# Designing a nanobody against lancelet PDIA6

The starting design is a nanobody for which modelling finds no reliable position on its target, PDIA6 from the lancelet Branchiostoma lanceolatum (possibly a single domain of the protein). All structures and binding effects here are computed, and none is measured.

Target sequence: MEITTGWFAVAFLAATVHALYGPADDVKELTAKNFKKMVVKSDEVWMVKFYSPGCAKSKKLVKEWKKAATALKGAVKVGAVDMDAHGSAAKPYKVSETPTIKVFGANKKKPTDYEGKMTAAAIEEAGMMAALMAGKFEL

Starting design: QVQLQESGGGLVQAGGSLRLSCAASGSTLKNYVVGWYRQAPGKQRELVAVILRELESYADSVKGRFTISRDNAKNTVYLQMDSLRPEDTAVYYCNAFHKDNIGEHYWGQGTQVTVSS

Residues are numbered sequentially along each chain, without an antibody numbering scheme. Every mutation is in the binder, and each variant is compared with the working design, the best so far.

## Ser57 to Thr, Ile102 to Asn

Problem: What do a branched residue in CDR2 and a polar one in CDR3 achieve?

Solution: The pair is predicted to weaken binding. Neither design docks reliably, so contacts cannot say why.

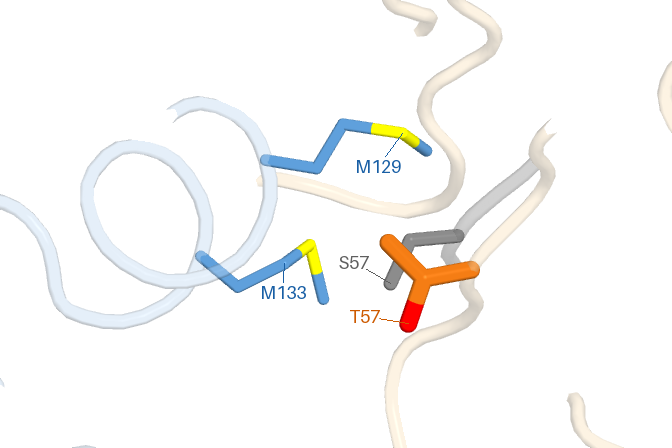
Ser57 to Thr with target Met129 and Met133, showing the old side chain in gray, the new in orange and target residues in blue. These views use one predicted model apiece and draw its polar contacts as dashes; the text follows the consensus of the predictions, so the two can differ.

## Leu52 to Asn, Arg53 to Tyr

Problem: How does CDR2 fare with an amide and an aromatic ring side by side?

Solution: These mutations are expected to reduce affinity. The binder's position stays uncertain, leaving the cause unknown.

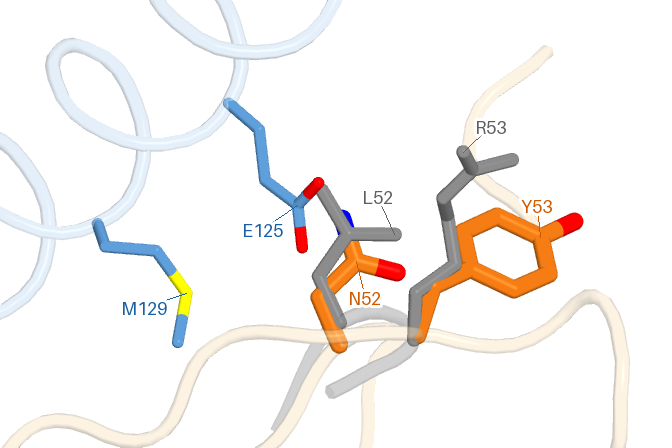
Leu52 to Asn and Arg53 to Tyr, with target Glu125 and Met129.

## Ser57 to Leu, His105 to Met

Problem: What happens when CDR2 and CDR3 each become more hydrophobic?

Solution: The variant is predicted to be deleterious, again with no dependable contacts to interpret. The starting sequence remains the working design.

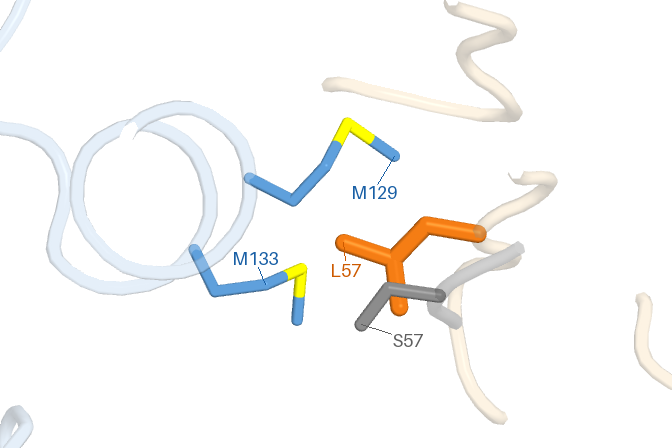
Ser57 to Leu, with target Met129 and Met133.

## Ser57 to Met, Gly103 to Lys

Problem: What follows from long, flexible side chains in CDR2 and CDR3?

Solution: They are predicted to strengthen binding greatly, and both are carried forward. The binder now settles against a target helix, with Met57 resting on its Ala126, Met129 and Ala130. Unbranched methionine may suit this shallow nonpolar patch better than serine, threonine or leucine. Lys103 makes no lasting contact but could reshape CDR3, so the credit cannot be divided.

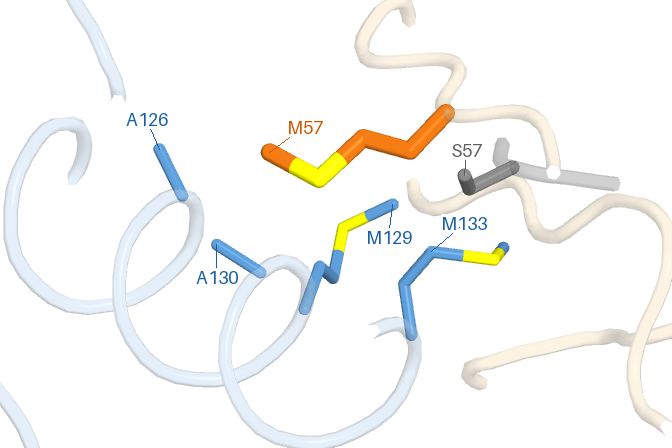
Ser57 to Met, with target Ala126, Met129, Ala130 and Met133.

## Asp100 to Asn, Ile102 to Val

Problem: How does CDR3 respond to losing a charge and a methyl group?

Solution: The changes are expected to reduce affinity. Position 100 has no stable contact either way. Ile102 grazes target Met128, which the shorter valine no longer does, and binder Asp60 loses target Asn107. A small shift of the whole binder may be responsible.

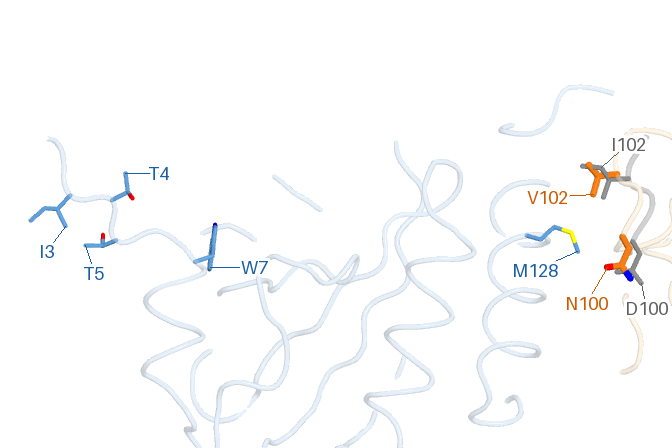
Ile102 to Val and Asp100 to Asn, with target Met128, Trp7 and neighboring residues.

## Glu56 to Ile, Phe97 to Ile

Problem: What does isoleucine do in place of a CDR2 acid and a CDR3 ring?

Solution: This combination is predicted to be strongly deleterious, and reliable docking disappears. In the working design, Glu56 has no consistent contact, while Phe97 lies against target Leu132. Losing the broad ring may loosen that hydrophobic fit, though either mutation could contribute.

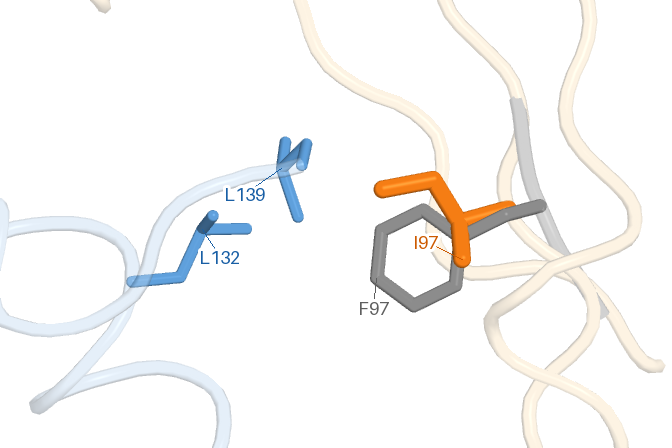
Phe97 to Ile, overlaid on the earlier design's pose, with target Leu132 and Leu139.

## Leu55 to Phe, Ile102 to Val

Problem: What comes of enlarging a CDR2 side chain while trimming one in CDR3?

Solution: Binding is predicted to weaken sharply, with no clear placement left. Leu55 normally nestles against target Ala126 and Met129, where a rigid ring may fit poorly. Ile102's light touch on target Met128 also goes, but Val102 appeared earlier in a variant that still docked, which casts more suspicion on Phe55.

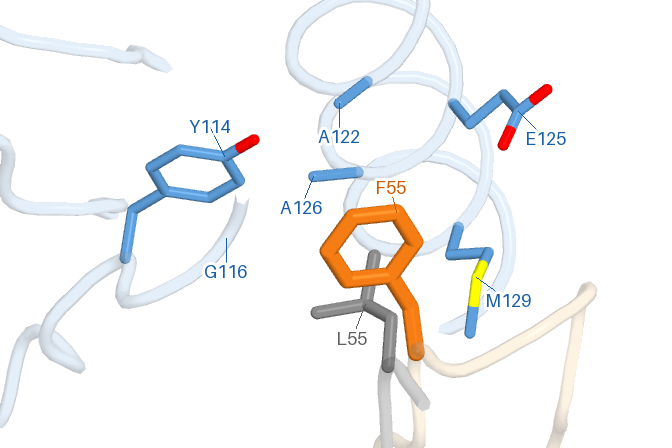
Leu55 to Phe, with target Ala122, Glu125, Ala126 and Met129 among the residues shown.

## Tyr32 to Lys, Arg53 to Tyr

Problem: What results when CDR1 gains a positive charge and CDR2 gives one up?

Solution: The exchange is expected to enhance affinity and joins the working design. Arg53's salt bridge to target Glu125 gives way to packing by Tyr53, while position 32 makes no steady contact before or after. Binder Lys99 now meets target Glu125 and Met128, and binder Met57 reaches target Met133, although binder Asp60 loses target Asn107. Broader packing may outweigh an exposed salt bridge. Tyr53 fared worse alongside Asn52 in the starting design, so context probably matters.

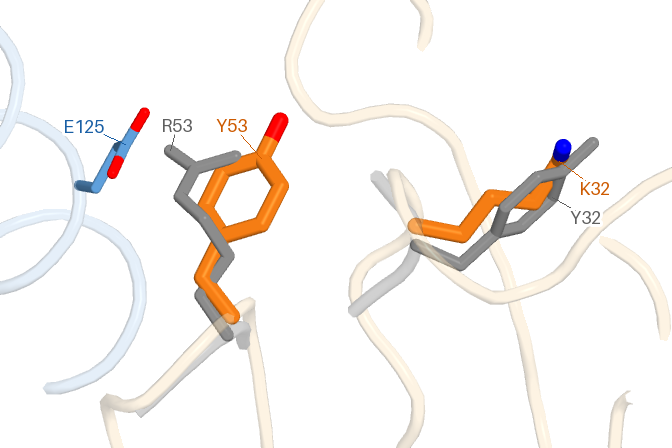
Arg53 to Tyr and Tyr32 to Lys, with target Glu125.

## Ile51 to His, Leu55 to Val

Problem: How does CDR2 take a polar ring and a shorter hydrophobic residue?

Solution: A large drop in affinity is expected, and the docking becomes uncertain. Ile51 only brushes target Met129, whereas Leu55 covers target Glu125, Ala126 and Met129. Valine may be too short to do likewise, and histidine may disturb the loop's base.

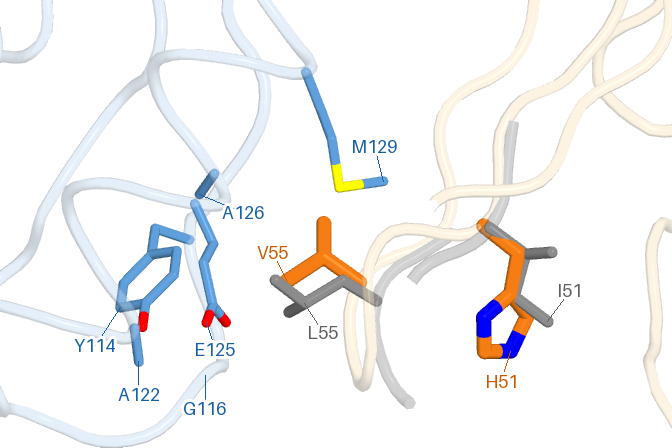
Leu55 to Val and Ile51 to His, overlaid on the earlier design's pose, with target Glu125, Ala126, Met129 and neighbors.

## Leu52 to Asp, Leu55 to Ile

Problem: What if one CDR2 leucine becomes an acid and another its own isomer?

Solution: The predicted effect is severely deleterious, leaving no trustworthy binding position. Both leucines lean on target Glu125 and Met129. Aspartate would bring negative charge toward the glutamate, and isoleucine's branch near the backbone may spoil the fit at 55. Their effects cannot be separated.

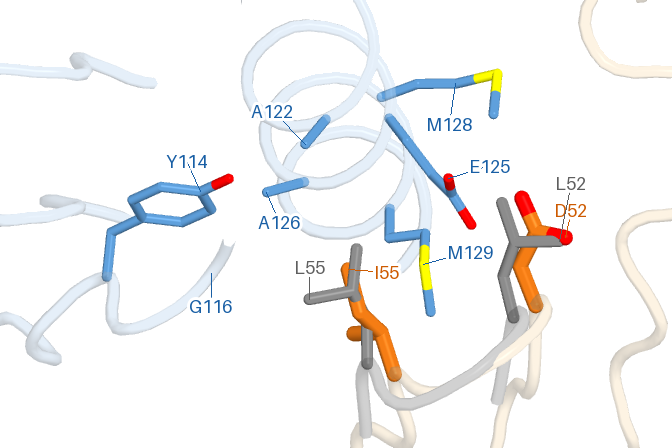
Leu55 to Ile and Leu52 to Asp, with target Glu125, Ala126, Met129 and neighbors.

## Tyr53 to Glu, Phe97 to Ile

Problem: What is the effect of replacing aromatic rings in CDR2 and CDR3?

Solution: The replacements are predicted to weaken binding substantially. Where Tyr53 packs against target Glu125, Glu53 presents a like charge, and binder Lys99 loses target Glu125 and Met128. Ile97 retains phenylalanine's contacts with target Leu132 and Leu139, and binder Trp107 gains that same Leu139. Repulsion therefore seems the likelier cause.

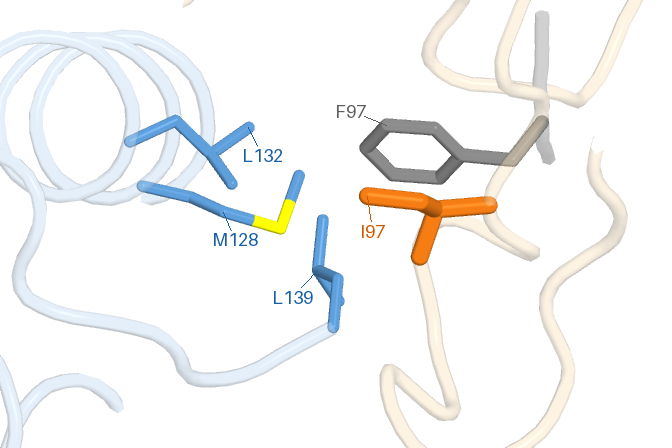
Phe97 to Ile, with target Met128, Leu132 and Leu139.

## Asn31 to Asp, His105 to Asn

Problem: What do an acid in CDR1 and a smaller polar residue in CDR3 bring?

Solution: Together they are predicted to be beneficial, and both are kept. Position 31 has no stable contact in either form. Asn105 touches target Leu139 as histidine did, and binder Trp107 now joins it. The smaller residue may make room for tryptophan, but that contact also arose in the preceding variant, so it only partly explains the gain.

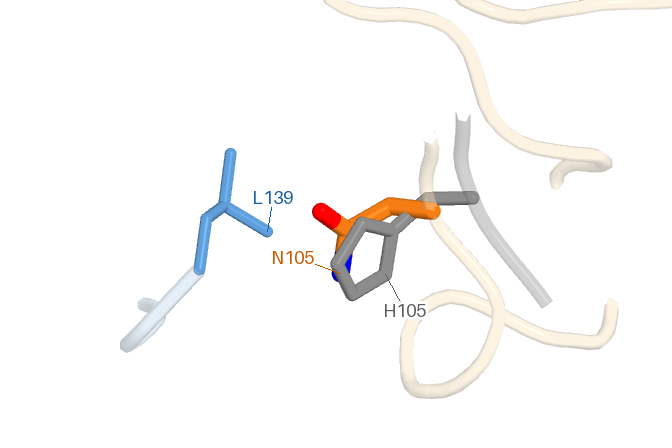
His105 to Asn, with target Leu139.

## Tyr53 to Leu, Lys99 to Glu

Problem: How does an aliphatic CDR2 residue combine with a charge reversal in CDR3?

Solution: Affinity is expected to fall. Leu53 only skims target Glu125, on which tyrosine rests. Lys99's packing against target Glu125 and Met128 is replaced by an acid close to the glutamate, and binder Ile102 loses target Leu139. Repulsion and thinner packing may both count.

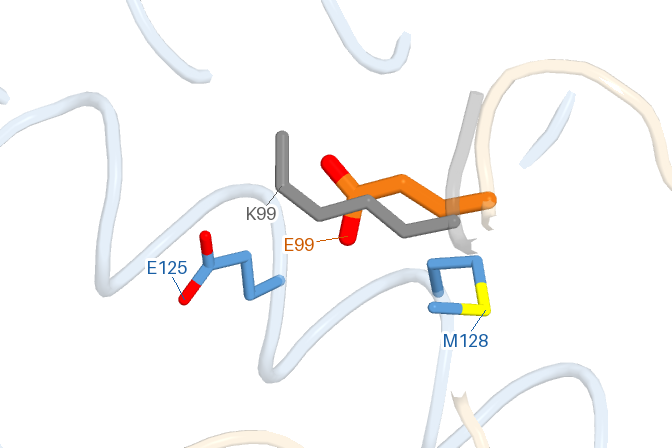
Lys99 to Glu, with target Glu125 and Met128.

## Leu52 to Glu, Tyr58 to Ile

Problem: What happens with a longer acid at 52 and no ring at 58?

Solution: These CDR2 mutations are expected to reduce affinity greatly. Glu52 keeps leucine's contacts with target Glu125 and Met129 but puts like charges together, and binder Tyr53 and Lys99 both lose their hold on the target. Position 58 just grazes target Met133 either way, so the acid is the more plausible cause.

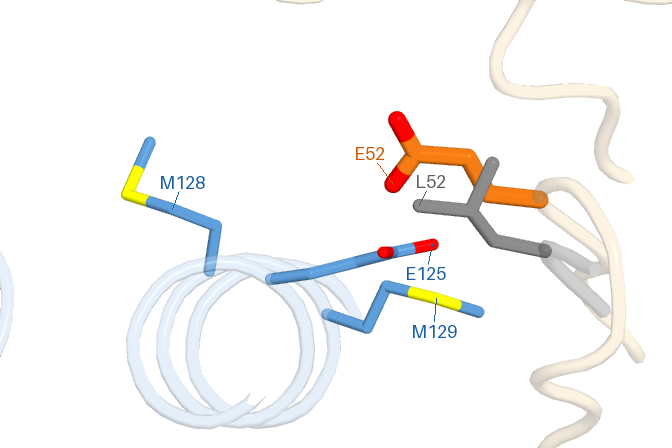
Leu52 to Glu, with target Glu125, Met128 and Met129.

## Leu52 to Val, Glu56 to Val

Problem: How does CDR2 fare with a pair of valines?

Solution: They are predicted to weaken binding markedly. Val52 still meets target Glu125 and Met129, and Val56 brushes that methionine just as Glu56 does. The contacts do not explain the loss, though valine's branching might alter the loop's shape.

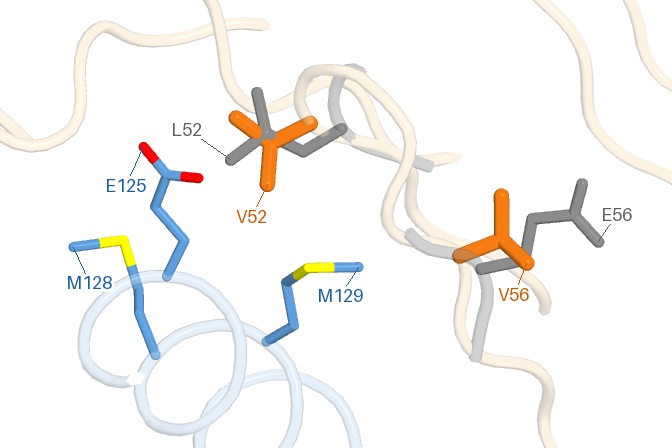
Leu52 to Val and Glu56 to Val, with target Glu125, Met128 and Met129.

## What this target wants from a binder

The best design carries Asp31, Lys32, Tyr53, Met57, Lys103 and Asn105. It is predicted to bind far more strongly than the start, through an interface modelled with moderate confidence.

Final design: QVQLQESGGGLVQAGGSLRLSCAASGSTLKDKVVGWYRQAPGKQRELVAVILYELEMYADSVKGRFTISRDNAKNTVYLQMDSLRPEDTAVYYCNAFHKDNIKENYWGQGTQVTVSS

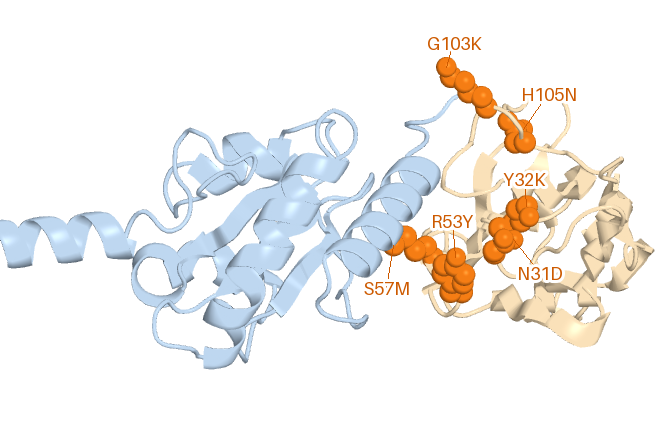
The final complex, with the target pale blue, the binder pale orange and side chains that differ from the start as orange spheres.

The predictions favor hydrophobic coverage of the target helix from Glu125 to Met133. The binder supplies this with flexible Met57, Leu52 and Leu55, supported by Val50 and Leu47, while Phe97 covers target Leu132. Beside target Glu125, the favored binder residues are aromatic Tyr53 and long, positive Lys99.

Binder Tyr37, Ile102, Asn105 and Trp107 gather around target Leu139, forming a mostly nonpolar patch. At the edge, binder Asp60 hydrogen-bonds to target Asn107 in the final model.

The predictions argue against acids at binder positions 52, 53 and 99, all close to target Glu125. They also discourage replacing Leu52 or Leu55, even with similar hydrophobic residues. Since mutations always came in pairs, these preferences for individual positions remain inferences.